# Fitting a nanobody to a bacterial hydrolase-like domain

The surface this nanobody covers has two parts: a strand ending in an acidic residue, and a neighbouring stretch of helix and loop. It belongs to a bacterial KANL3/Tex30 alpha/beta hydrolase-like domain-containing protein. Every structure and binding outcome here is computed rather than measured.

Target sequence: MGKARKVRDEVLLALETPVLFVQGTRDRLCPLETLGEVRARMSAPNELFVVETGDHSLQVTKTHTKQTGVTQAESDAAVLAAIEAFLAQAAE

Starting nanobody: QVQLQESGGGLVQAGGSLRLSCAASGRTSSIGFMGWFRQAPGKEREFVATIYWSTGKAYYTDSVKGRFTISRDNAKNTVYLQMNSLKPDDTAVYYCAALPRTYFLSPNPERYAYWGQGTQVTVSS

Predicted starting complex, target first:
């Protein structure tokens, strides 16, 4: 697992095209802090959009829905809007 | 980068109303959500209400639904929290907070980059 992570990071550091990261806070494969360190080292322009309580499929928890009133559909729509905004910036 | 300034707190009898205001200045384009947390003595800071900057959609914690209304004045970069039917349990320091556009809505205060200094709301029985 450490070897696969090292290879992934080397690929990210070599990228030159803009990158949007969409990351759930329950995604254990790449904690937000670790991702922040790689993003800071990348030469490519990059942005981050975080889905609170999102897993690797960006599914949010029922607890989050109860605390805030947000629905899964609204969370998914926000991700799509972030992608659209990123693409519009990249086309400039 | 973003500065938040609250106003409108005070003392009110149960059943009364208060309106809180929070004005944002500085790099306001970085705001994704802006809203309110509160902290009662001996308790952790808890999410109350927020407004999604891009859509104007409001979100509330269960205990304030139907009693509190959050709104935004786009021209002034200001949010308001209209608090009606106040109860002694609403007594707390209310904090304005802004969540960067990098997050979609979070009730976790650790995600919030920008905070006001807080305004006391006291509801007497």

Numbering runs sequentially along each chain, without an antibody scheme. The nanobody's CDR3 loop follows the target's Leu48–Val51 strand and Glu52, while CDR2 faces target Val70 and Glu74. Each round changes the reference, meaning the best nanobody so far.

## 1. How does p.Thr102Trp fare?

Prediction: It scores below the reference. Thr102, in CDR3, rests against target Leu48 and shares a backbone hydrogen bond with Val50. With tryptophan, no reliable pose emerges; the large ring may be hard to fit beside the paired backbones.

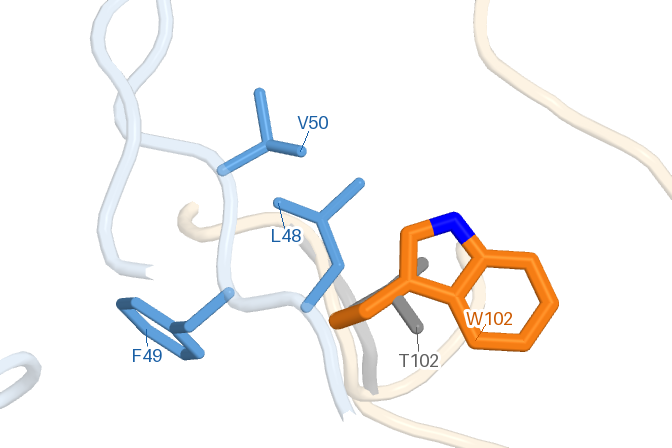
Close-up of p.Thr102Trp near Leu48, Phe49 and Val50, with the old side chain gray, the new one orange and target residues blue. These views use one predicted model apiece and draw its polar contacts as dashes; some don't hold up in repeat predictions, and the text doesn't count them.

## 2. What does p.Tyr103Pro+p.Arg111Gly do?

Prediction: Computed binding drops sharply. In CDR3, Tyr103 lies against target Val50 and Arg111 forms a salt bridge with target Glu52. The pair removes both ring and charge, and the pose becomes uncertain. Proline may also distort the loop.

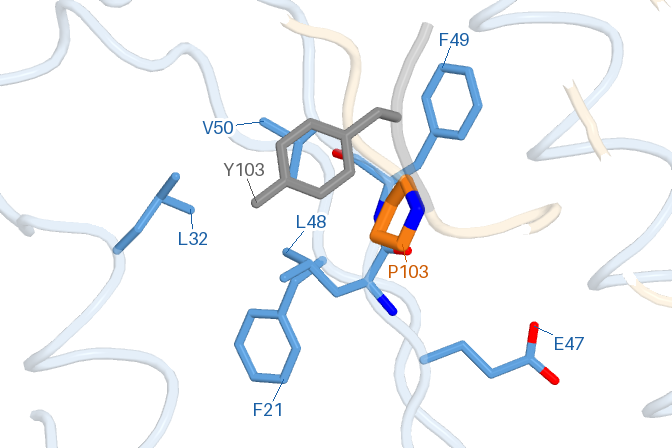
p.Tyr103Pro near target Leu48, Phe49 and Val50, overlaid on the reference pose.

## 3. What about p.Tyr103Pro+p.Arg111Lys?

Prediction: This pair also scores far below the reference. Lysine keeps a positive charge available for target Glu52, yet the model cannot place the binder with confidence. Suspicion falls on the shared proline, though it is never tested alone.

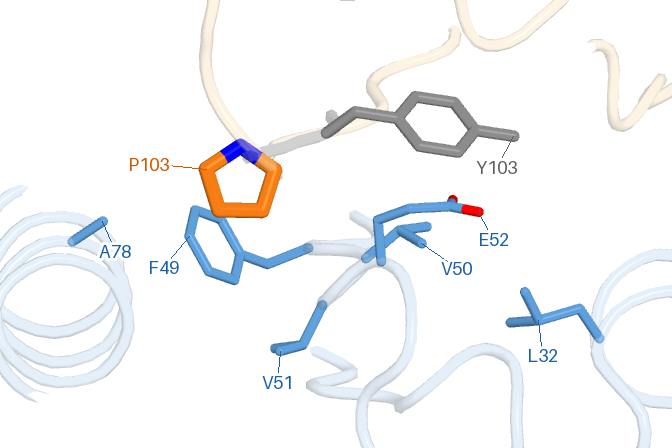
p.Tyr103Pro near target Phe49, Val50 and Glu52.

## 4. What happens with p.Phe104Val?

Prediction: Computed binding falls steeply. CDR3's Phe104 bonds to target Val50 through its backbone and nestles among Phe49, Val70, Glu74, Ser75 and Ala78. Valine yields no dependable pose, perhaps because it gives up the ring's reach and offers nothing in exchange.

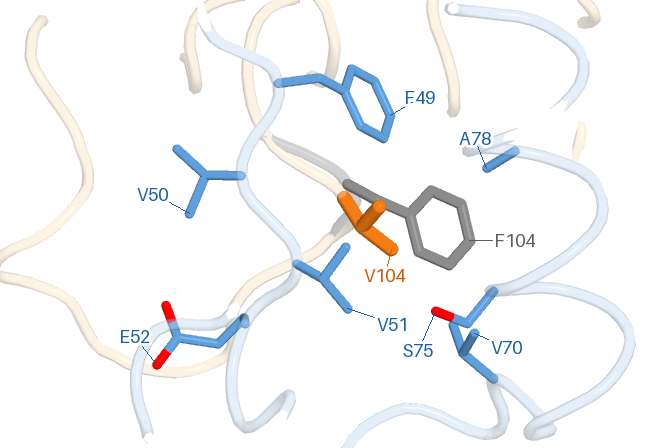
p.Phe104Val near target Phe49, Val70, Ser75 and Ala78.

## 5. How does p.Tyr103Lys+p.Phe104Asn compare?

Prediction: It is expected to impair binding greatly. Polar side chains replace the CDR3 rings that meet target Val50 and Phe49, and the pose is unresolved. Lost packing is a plausible cause, but the two effects cannot be separated.

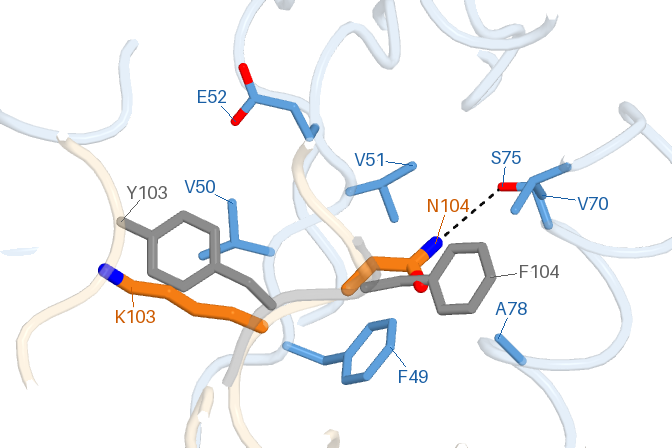
p.Tyr103Lys+p.Phe104Asn near target Phe49, Val50 and Val51.

## 6. What follows from p.Tyr59Phe?

Prediction: Computed binding is about unchanged, and the reference stays. CDR2's Tyr59 touches target Val70 and Glu74; phenylalanine keeps only Val70, and binder Thr102 loses target Leu48. The hydroxyl seems dispensable in this design.

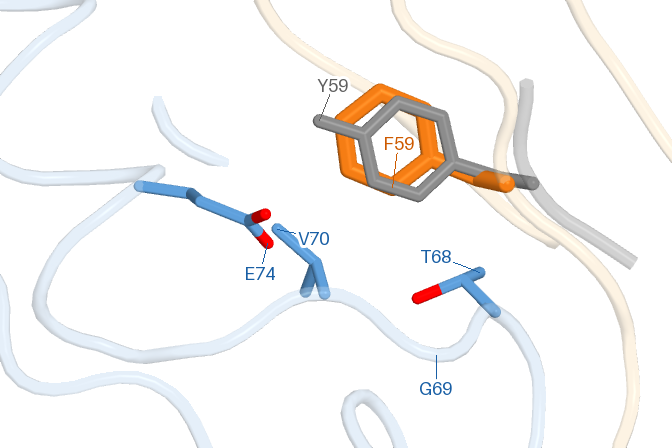
p.Tyr59Phe near target Val70 and Glu74.

## 7. Where does p.Lys57Leu land?

Prediction: It scores below the reference. Lys57, in CDR2, forms a salt bridge with target Glu74. Leucine cannot pair with that acid, which may explain why no convincing pose is found.

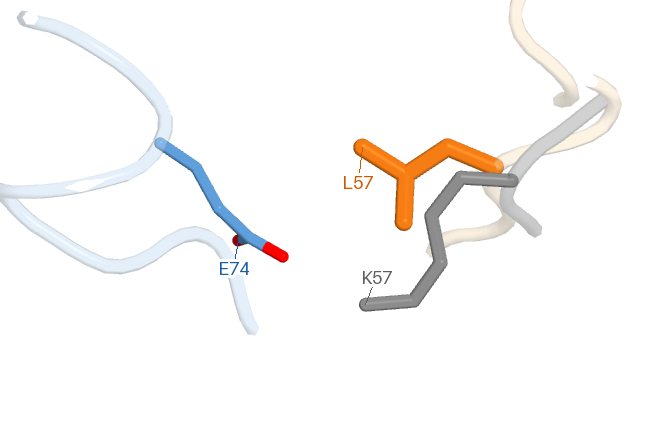
p.Lys57Leu near target Glu74, overlaid on the reference pose.

## 8. How does p.Phe104Leu fare?

Prediction: Computed binding goes down a long way. Leucine keeps this CDR3 site greasy, but lacks the flat ring that spans target Phe49 and Ala78, and the binder's placement is uncertain. Hydrophobicity alone appears insufficient.

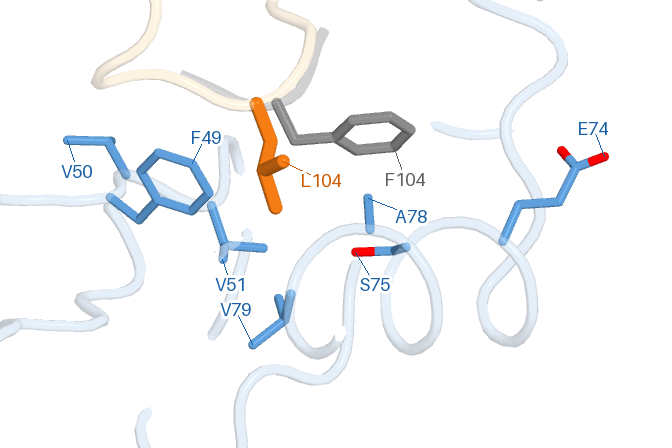
p.Phe104Leu near target Phe49, Ser75 and Ala78.

## 9. What does p.Thr102Asp+p.Tyr103His do?

Prediction: The pair is predicted to impair binding. It puts a charge beside target Leu48 and a smaller, more polar ring beside Val50. Either CDR3 change could suit this nonpolar stretch poorly, and there is no trustworthy pose to distinguish them.

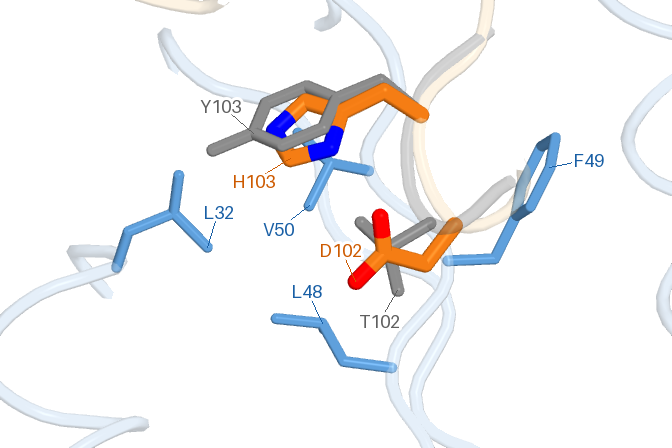
p.Thr102Asp+p.Tyr103His near target Leu48, Phe49 and Val50.

## 10. What about p.Leu105Asp?

Prediction: Computed binding goes down. CDR3's Leu105 leans on Thr68 in a target helix. Aspartate leaves the pose in doubt, possibly because it trades that nonpolar contact for a charge that is costly to bury.

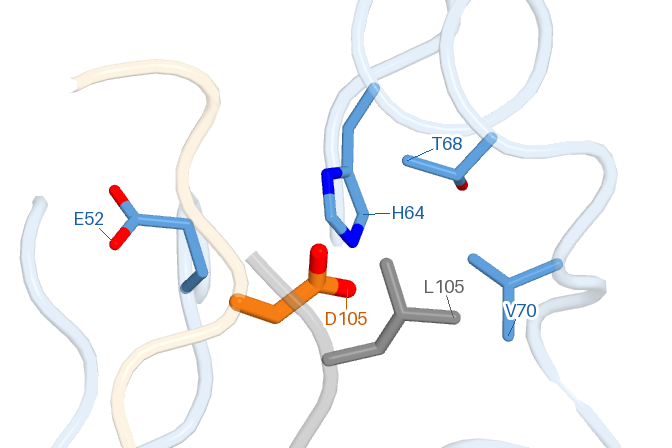
p.Leu105Asp near target His64, Thr68 and Val70, overlaid on the reference pose.

## 11. What happens with p.Arg111Asn?

Prediction: The variant scores below the reference. Short, neutral asparagine cannot reproduce this CDR3 arginine's salt bridge to target Glu52, and no firm pose results. Tested alone, the change suggests that the charge pair matters.

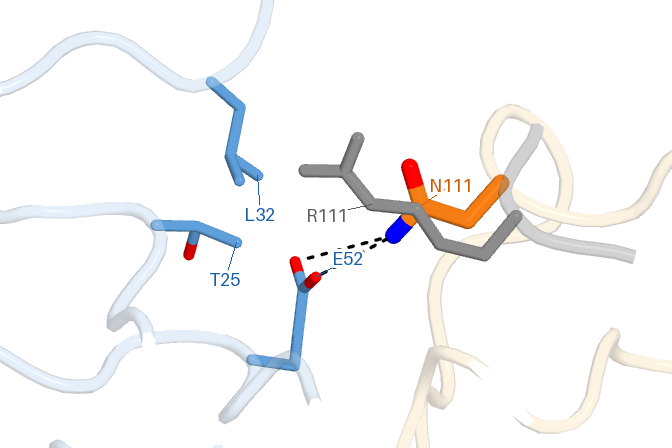
p.Arg111Asn near target Thr25 and Glu52.

## 12. How does p.Phe104Thr compare?

Prediction: It scores far above the reference and takes its place. Threonine gives up the ring's contacts with target Val70, Glu74, Ser75 and Ala78. It keeps Phe49 and the Val50 backbone bond, adds Val51, and hydrogen-bonds to the backbone of Glu52.

Elsewhere, binder Lys57 settles against target Glu74, and Tyr59 reaches Gly69 and hydrogen-bonds to Glu74, while Thr102 leaves Leu48. Valine has nearly threonine's shape but scores poorly, so the hydroxyl probably makes the difference by fastening CDR3 to the end of the strand.

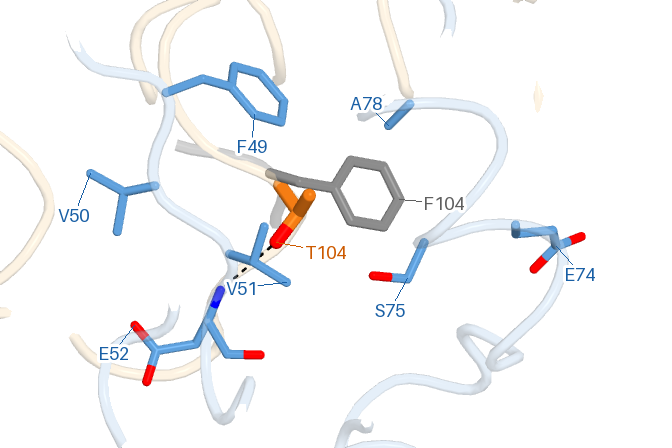
p.Phe104Thr near target Phe49, Val50, Val51 and Glu52.

## 13. Where does p.Leu105Tyr land?

Prediction: Far below the new reference. There, CDR3's Leu105 touches target Thr68 and its backbone hydrogen-bonds to His64. Tyrosine keeps Thr68 and adds Val70, but loses that bond.

Binder Arg111 gains packing against target Thr25 and Glu52, while framework Phe47 loses Thr68, Lys57 loses its packing against Glu74, and Tyr59 loses Gly69. The larger ring may push the binder off the helical side of the site.

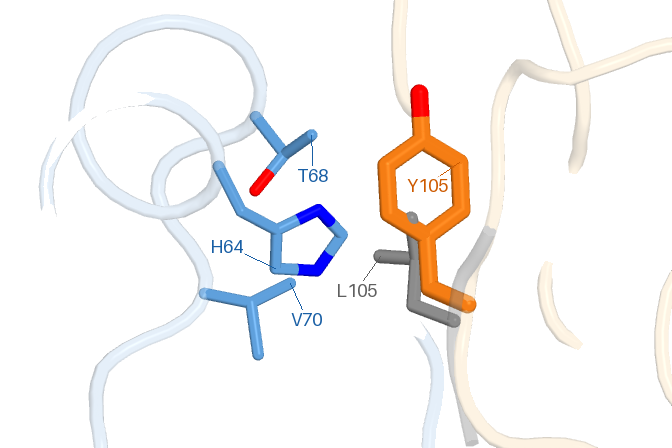
p.Leu105Tyr near target His64, Thr68 and Val70.

## 14. What follows from p.Lys57Ser+p.Thr102Leu?

Prediction: A large drop in computed binding. Serine removes CDR2's salt bridge to target Glu74, and leucine adds bulk where CDR3 bonds to target Val50. The model settles on no clear pose. The lost charge echoes round 7, but either change could contribute.

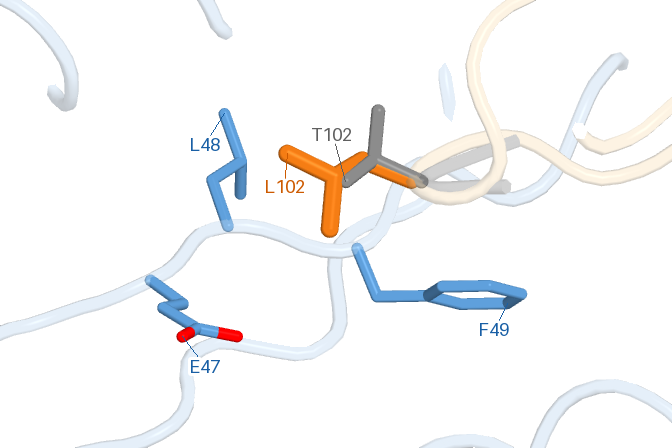
p.Thr102Leu near target Glu47, Leu48 and Phe49.

## 15. What does p.Pro100Ser+p.Tyr103Trp do?

Prediction: Computed binding goes up, and both CDR3 changes are carried forward. Tyr103 touches only target Val50, whereas tryptophan also covers Thr25 and Glu52. Binder Tyr59 loses its hydrogen bond to target Glu74.

The broader ring is a plausible source of the gain. Position 100 makes no lasting target contact with either residue, but serine could alter the loop's flexibility, so neither change earns sole credit.

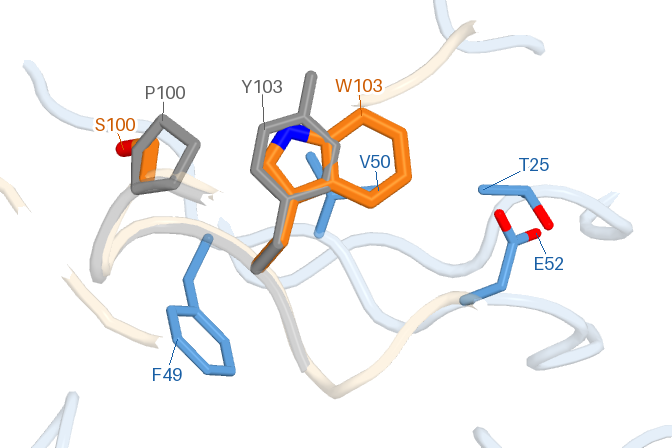
p.Pro100Ser+p.Tyr103Trp with target Thr25, Val50 and Glu52.

## 16. How does p.Thr102Leu+p.Thr104Tyr fare?

Prediction: The pair is predicted to impair binding severely. In CDR3, Leu102 gains target Leu48, and Tyr104 reaches Val70, Ser75 and Ala78, but threonine's Val51 contact and Glu52 backbone bond disappear. Binder Tyr59 also loses target Gly69 and Glu74, and Trp103 loses Glu52. The added packing apparently cannot make up for these losses.

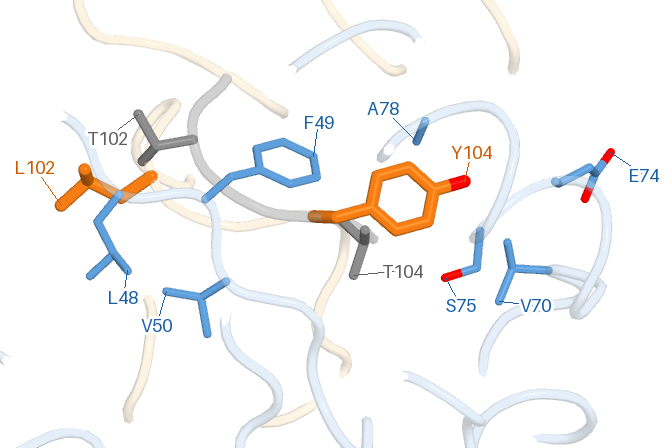
p.Thr102Leu+p.Thr104Tyr near target Leu48, Phe49, Val70 and Ala78.

## 17. What about p.Tyr59Val+p.Thr102Ile?

Prediction: Computed binding declines. In CDR2, Val59 touches target Thr68 in place of Gly69, Val70 and Glu74; in CDR3, Ile102 adds Leu48. Binder Leu105 gains target Val70 but loses its His64 bond, while Phe47 loses Thr68 and Trp103 loses Glu52. The missing ring may let the interface shift, though isoleucine could share responsibility.

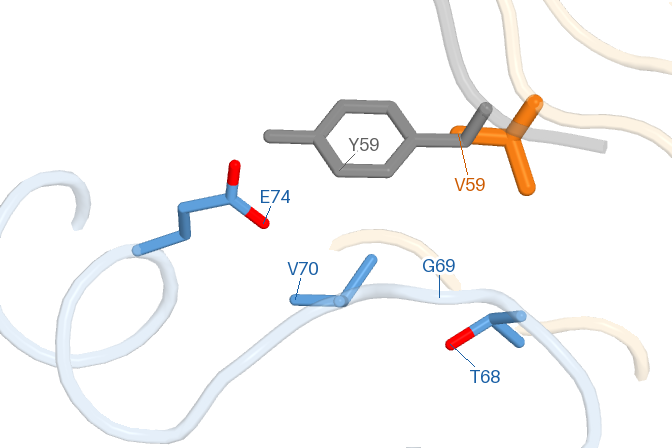
p.Tyr59Val near target Thr68, Gly69, Val70 and Glu74.

## 18. What happens with p.Trp103Tyr+p.Thr104Tyr?

Prediction: It scores far below the reference. In CDR3, Tyr103 retains only target Val50, and Tyr104 recovers the original phenylalanine's contacts at the expense of Val51 and the Glu52 backbone bond. Binder Thr102 regains target Leu48, but Tyr59 loses Glu74 and Leu105 loses its His64 bond. As in round 16, a ring at 104 accompanies a large drop, although another change comes with it.

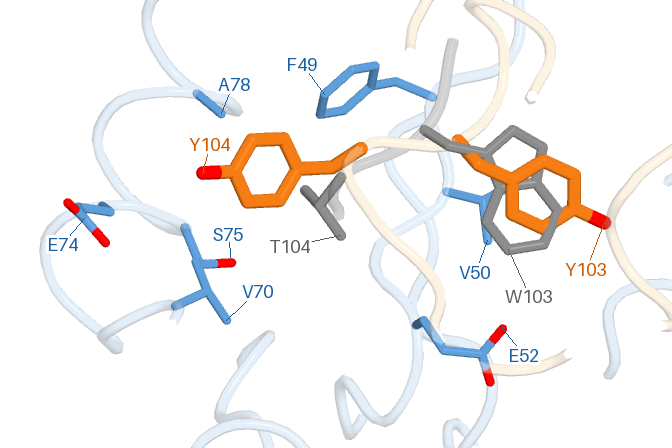
p.Trp103Tyr+p.Thr104Tyr near target Phe49, Val50, Glu52 and Ala78.

## What this target wants from a binder

The best design comes from round 15 and carries p.Pro100Ser+p.Tyr103Trp+p.Phe104Thr. It scores far above the start, with a predicted interface of moderate confidence.

Final nanobody: QVQLQESGGGLVQAGGSLRLSCAASGRTSSIGFMGWFRQAPGKEREFVATIYWSTGKAYYTDSVKGRFTISRDNAKNTVYLQMNSLKPDDTAVYYCAALSRTWTLSPNPERYAYWGQGTQVTVSS

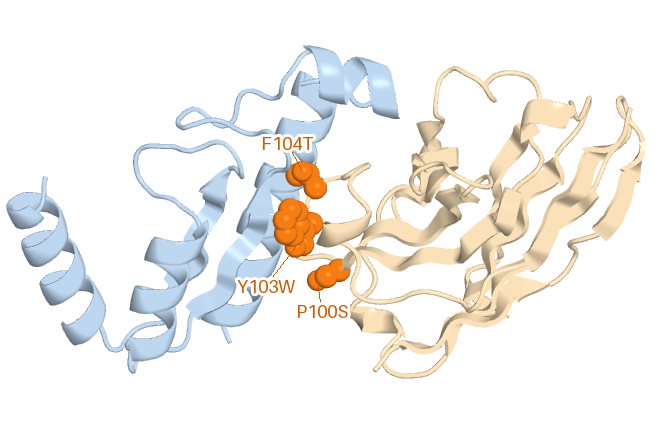
The whole final complex, with the target pale blue, the binder pale orange and side chains that differ from the start as orange spheres.

The predictions favor a CDR3 whose backbone pairs with target Val50 at positions 102 and 104. At 104 they prefer threonine, small and able to hydrogen-bond to the Glu52 backbone. At 103 they favor a broad ring across target Thr25, Val50 and Glu52, with tryptophan scoring best in the company of Ser100. No tested replacement improves on Thr102.

Around that core, they favor positive charges at binder Lys57 and Arg111, facing target Glu74 and Glu52, an aromatic ring at 59 against target Val70, and leucine at 105 against Thr68. Binder Phe47, Ser106 and Pro107 also make contacts but are untested.

The predictions argue against removing either salt bridge, putting aspartate or tyrosine at 105, or using valine or leucine at 104. Proline at 103 and tyrosine at 104 also look unfavorable, though both appear only in pairs. Extra bulk that reaches target Leu48 or Ala78 is a poor trade in these models when the hydrogen bonds to Glu52 or His64 are lost with it.